# Editing a nanobody against a RelE/ParE family toxin

The target is an Actinomycetes toxin of the RelE/ParE family, part of a type II toxin-antitoxin system.

Target sequence: MTPKKGLVARPLKSSEFAIEHVTSQAVTGWRDIVATQKSSAADAWNRLTKAPNQSDPKCHQLKGQLATIVRDGVEHDQWQYELSGGARIWFYIEGGTVKIVHVFTRHPNQTK

The site spans strand residues such as I69, W90 and H102, helix residues S24 and Q25, and loop residues Q65, L66 and P108.

Starting nanobody: EVQLVESGGGLVQAGGSLRLSCVASGIITSSRLMAWYRQPPGNERDWVATIVYSHTFYADSVKGRFTVSRDNAKNTLYLQMNSLEPEDTATYYCWDGPSDIWGQGTLVTVSS

Predicted structure:
């Protein structure tokens, strides 16, 4: 079997988090922001692989009822990463992997 | 497994209103993250509105005109669309985050 030629993926350090989409919406949403907001998508990738659970203005656990999400009967802390331009990624962390649940490809207008 | 069926689409004049319904075949709880998306003809699927618990989020293009709501007793998600514009013409889909299931869509056509 001949190895395929192609773009070289960035390897992860053992201390870095993997990123996985856990919904079809997350797959298509991520693809859209990569296609339309390349630099912001790269910044999001770099942040989520290095320090997804470090709280600051761009990346933090959501509050109140949104602070957790239940997936397959298991409760997880729910976090948000904000891209420049207002897109948002909601995710949780499980076993060294960032699990992307929902991607707002535009600035969401919240009621609180 | 959850199945989602949208209804309420149709032809409406600009400035008009429609209410879309999305009936789920399974149990809907307030903690479920659910959303409406739309796909304009010849374009990619675009986020419209999200609801989880009592929190609602809207894309800039629909804020103030559209309202997402949910009646958990009826396992139904709603999208009230007011002040419709030709640019709102699209197939509207509902999505259930925990199950990652999409409905088959309902077509909304807004004529000028």

Numbering is sequential along each chain, not by an antibody scheme. All structures here are computed, and every verdict on binding is a prediction drawn from them rather than a measurement. The parent is the best design so far.

## Design 1

Q: Would L to I at position 33, with T to I at position 56, be preferred over the parent for engaging the target?

A: No; predicted binding is about equal. In CDR1, isoleucine rests against target W90 and H102 as leucine does. In CDR2, position 56 goes from glancing contact to a backbone hydrogen bond with target T111. Neither edit is kept.

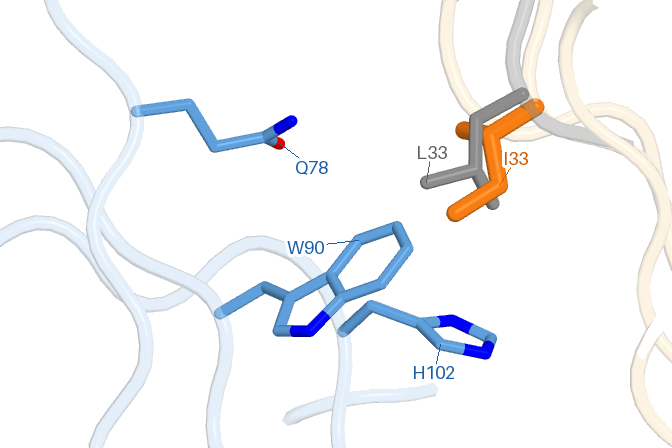
L to I at position 33, old side chain gray and new orange, with target Q78, W90 and H102 in blue. Dashes in these pictures mark polar contacts in a single prediction; the text goes by what most predictions agree on, which may be fewer bonds.

## Design 2

Q: Does V to H at position 52 strengthen or weaken the complex?

A: It strengthens the modelled complex and is kept. Histidine retains valine's packing against target L66 and W90 and adds hydrogen bonds to target Q78 and the T68 backbone. These polar contacts, impossible for a valine side chain, may explain the gain.

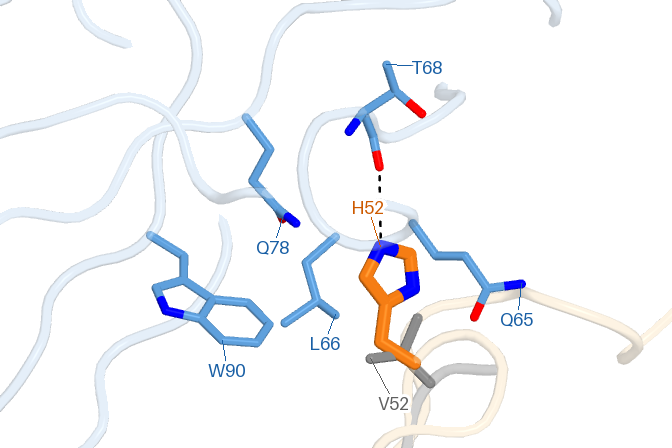
V to H at position 52, with target L66, T68, Q78 and W90.

## Design 3

Q: Do F to W at position 57 and G to L at position 97 bring about stronger binding than the parent's?

A: No, predicted binding weakens sharply, and both are dropped. Binder F57 lies against target W90, P108 and Q110, while G97 in CDR3 only grazes target T23 and R71. Both edits add bulk, but no reliable pose emerges to show which is responsible.

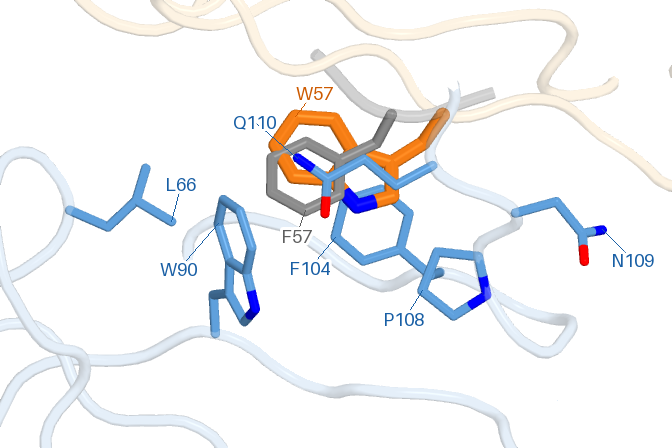
F to W at position 57, with target W90, P108 and Q110.

## Design 4

Q: How does predicted affinity change with F to Y at position 57?

A: It falls steeply, and the parent stays. The binder can no longer be placed with confidence. Tyrosine adds only a hydroxyl, which suggests that the space beside target W90 and P108 tolerates little extra size or polarity.

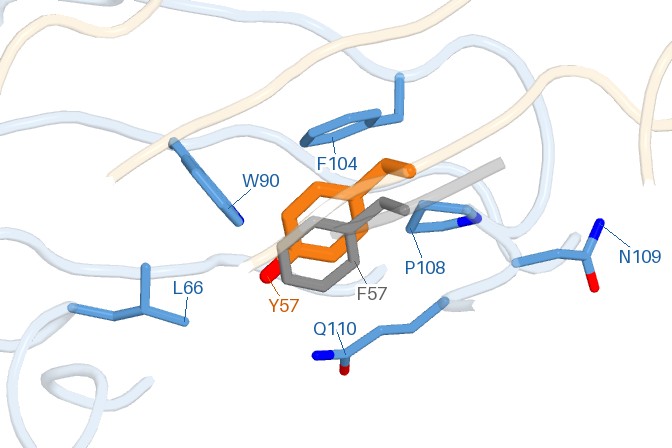
F to Y at position 57, with target W90, P108 and Q110.

## Design 5

Q: Would D to R at position 100 be preferred over the parent?

A: No, the parent is predicted to bind far better. In CDR3, D100 sits against target T23 and S24, hydrogen bonding to the serine's side chain and backbone. Arginine yields no dependable pose, plausibly because a long, positive donor cannot replace a short, negative acceptor.

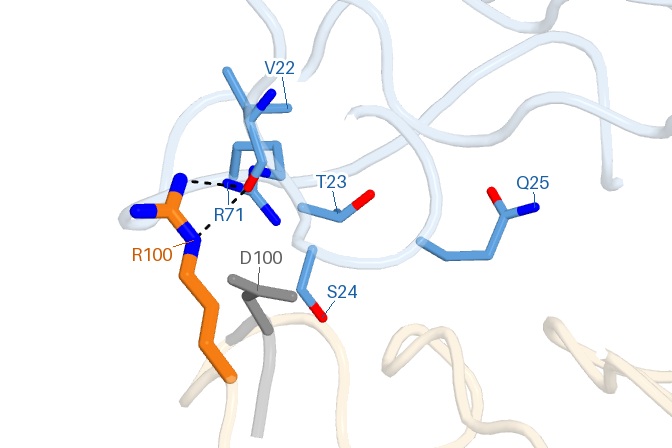
D to R at position 100, with target T23, S24 and Q25.

## Design 6

Q: Does L to F at position 33 strengthen or weaken the complex?

A: It weakens the modelled complex and is dropped. Leucine touches target I69, W90 and H102; phenylalanine touches I69 and V101. Binder T50 also loses its contacts with target H102 and F104, so the rigid ring may unsettle its surroundings.

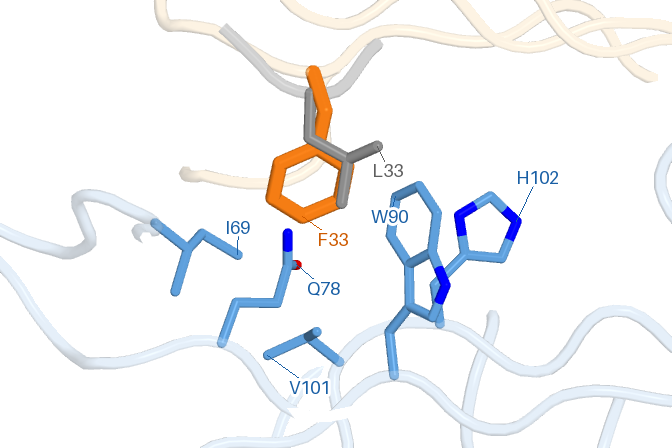
L to F at position 33, with target I69, W90, V101 and H102.

## Design 7

Q: Do S to T at position 54 and T to I at position 56 bring about stronger binding?

A: Yes, predicted binding is far stronger, and both are kept. Binder T54 preserves serine's hydrogen bond to target Q65 and adds one from its backbone. Binder I56 keeps the backbone pairing with target T111 but gives up threonine's side-chain bonds. A firmer hold on target Q65 may help, although neither edit is tested alone.

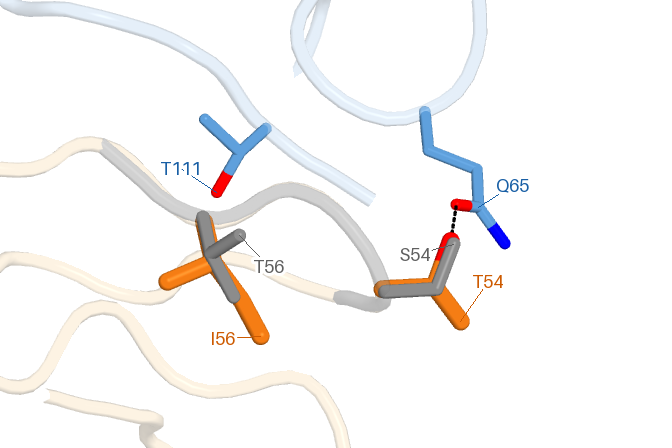
S to T at position 54 and T to I at position 56, with target Q65 and T111.

## Design 8

Q: How does predicted affinity change with Y to K at position 53?

A: It holds steady, so the parent stays. Lysine preserves this CDR2 position's packing against target Q65 and adds hydrogen bonds to that residue's backbone and to target T68. The contacts do not explain why these bring no gain.

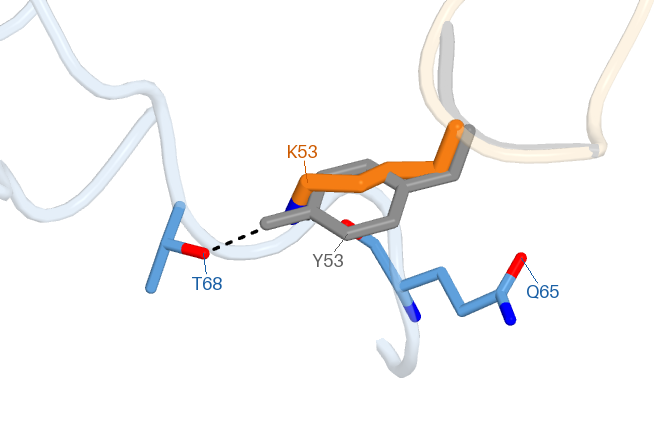
Y to K at position 53, with target Q65 and T68.

## Design 9

Q: Would Y to R at position 53 be preferred over the parent?

A: Yes, it is predicted to bind better and is carried forward. Where tyrosine only leans on target Q65, arginine makes all of lysine's contacts and also bonds to the target T68 backbone. Its broad guanidinium group probably bridges acceptors that lysine's single amine cannot reach together.

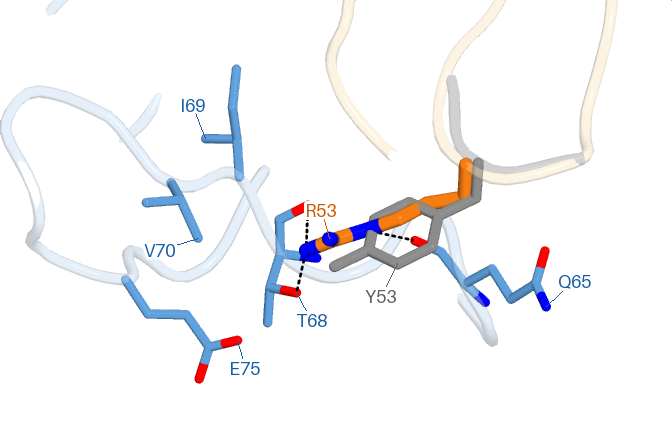
Y to R at position 53, with target Q65 and T68.

## Design 10

Q: Does H to F at position 55 strengthen or weaken the complex?

A: It does neither in the prediction, and histidine stays. Both rings pack against target Q65 and L66, and phenylalanine also reaches target Q110 without evident benefit.

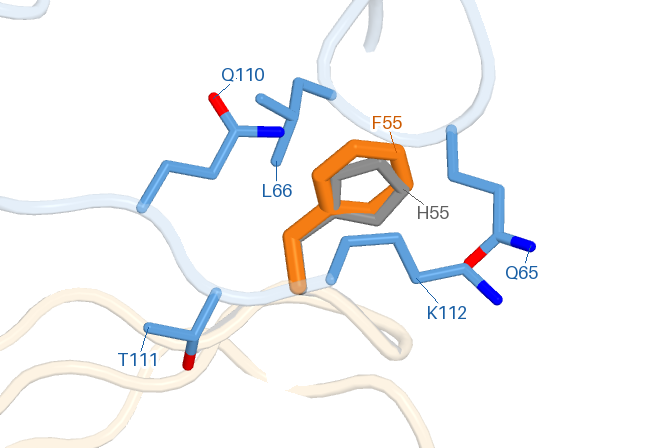
H to F at position 55, with target Q65, L66 and Q110.

## Design 11

Q: Does L to D at position 33 bring about stronger binding?

A: No, predicted binding is much weaker, and leucine stays. No trustworthy pose is found. Aspartate would put a charge against the largely nonpolar patch of target I69, W90 and H102, where shedding its water is probably costly.

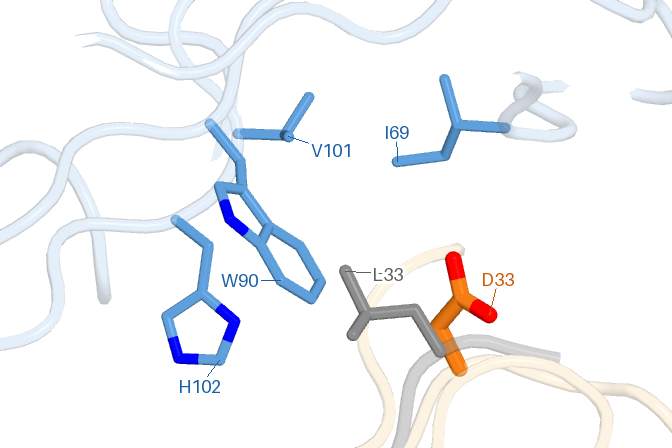
L to D at position 33, with target I69, W90 and H102.

## Design 12

Q: How does predicted affinity change with T to L at position 54 and G to L at position 97?

A: It falls sharply, and both are dropped. Binder L54 loses the side-chain hydrogen bond to target Q65. Whereas glycine only brushes target T23, L97 presses against T23, I69, R71, V101 and H102. Meanwhile, binder L33 loses target H102 and binder P98 loses target R71. Crowding is plausible, but the edits' effects cannot be separated.

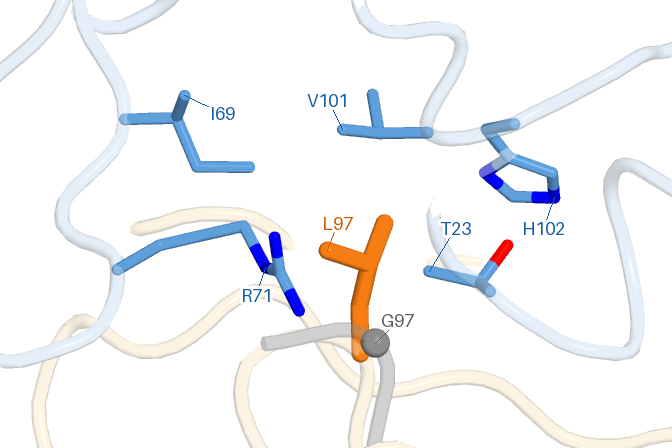
G to L at position 97, with target T23, I69, R71, V101 and H102.

## Design 13

Q: Would L to Y at position 33 be preferred over the parent?

A: No, the parent is expected to bind far better. Leucine's fit against target I69, W90 and H102 gives way to an uncertain pose. Tyrosine may compound phenylalanine's bulk with a hydroxyl that is hard to bury.

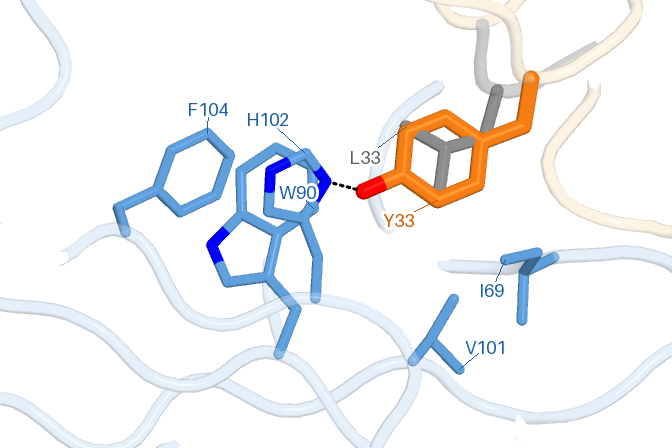
L to Y at position 33, with target I69, W90, H102 and F104.

## Design 14

Q: Does H to R at position 55 strengthen or weaken the complex?

A: Neither; predicted binding matches the parent, which stays. Arginine keeps the packing against target Q65 and L66 and bonds to target Q110, while binder P98 stops packing against target R71. Position 55 appears tolerant of quite different large side chains.

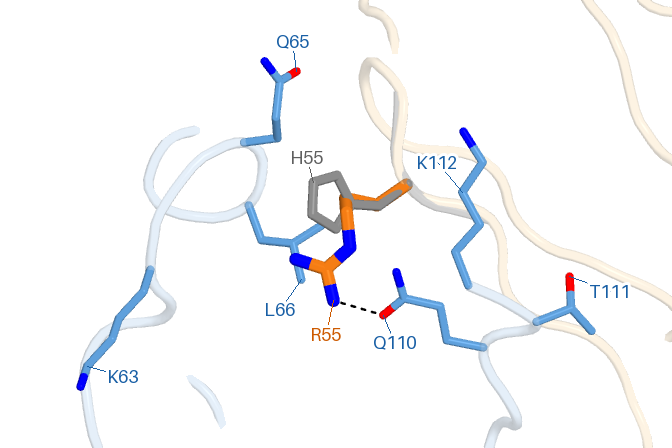
H to R at position 55, with target Q65, L66 and Q110.

## Design 15

Q: Does L to T at position 33 bring about stronger binding?

A: No, predicted binding weakens greatly, and the edit is dropped. Threonine only skims target I69 and W90 and misses H102. It seems too short and polar to fill leucine's place, and contacts gained elsewhere do not compensate.

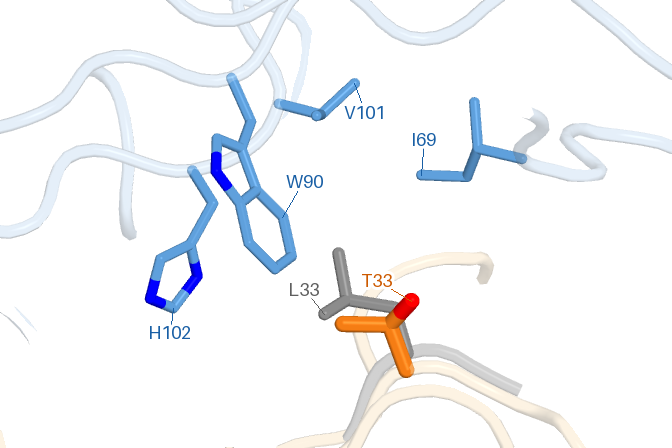
L to T at position 33, with target I69, W90 and H102.

## Design 16

Q: How does predicted affinity change with L to A at position 33 and I to L at position 56?

A: It drops steeply, and neither is kept. The pose is too uncertain to read. Alanine would remove most of the side chain that meets target I69, W90 and H102, whereas binder I56 holds target T111 through its backbone. Position 33 is the likelier cause, but it is not isolated.

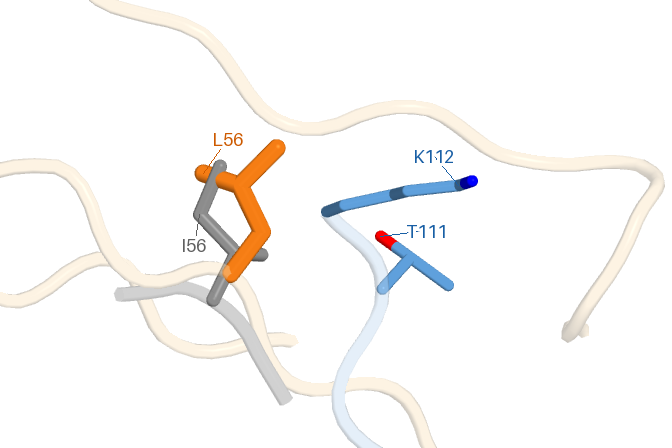
I to L at position 56, with target T111 and K112.

## What the target wants

Design 9 is the best overall, with a confidently modelled interface and far better predicted binding than the start. It carries V to H at position 52, Y to R at 53, S to T at 54 and T to I at 56.

Final sequence: EVQLVESGGGLVQAGGSLRLSCVASGIITSSRLMAWYRQPPGNERDWVATIHRTHIFYADSVKGRFTVSRDNAKNTLYLQMNSLEPEDTATYYCWDGPSDIWGQGTLVTVSS

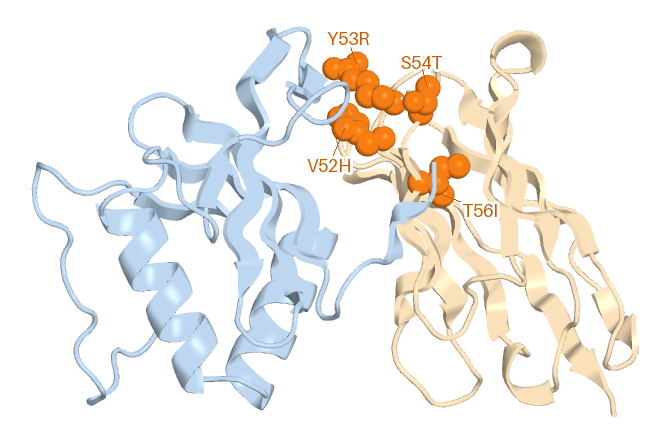
The final complex, target pale blue and binder pale orange, with side chains changed from the start as orange spheres.

The predictions favor a CDR2 that hydrogen bonds to target Q65 and T68 through binder H52, R53 and T54, the last paired with I56, whose backbone meets target T111. Binder position 55 accepts histidine, phenylalanine or arginine.

They also favor three anchors in the binder: leucine or isoleucine at 33 against target W90 and H102, phenylalanine at 57 against target W90 and P108, and aspartate at 100 beside target S24. They disfavor aromatic, small or charged side chains at 33, tyrosine at 57 and arginine at 100. Glycine is the safer choice at 97, although leucine there is tested only alongside other edits.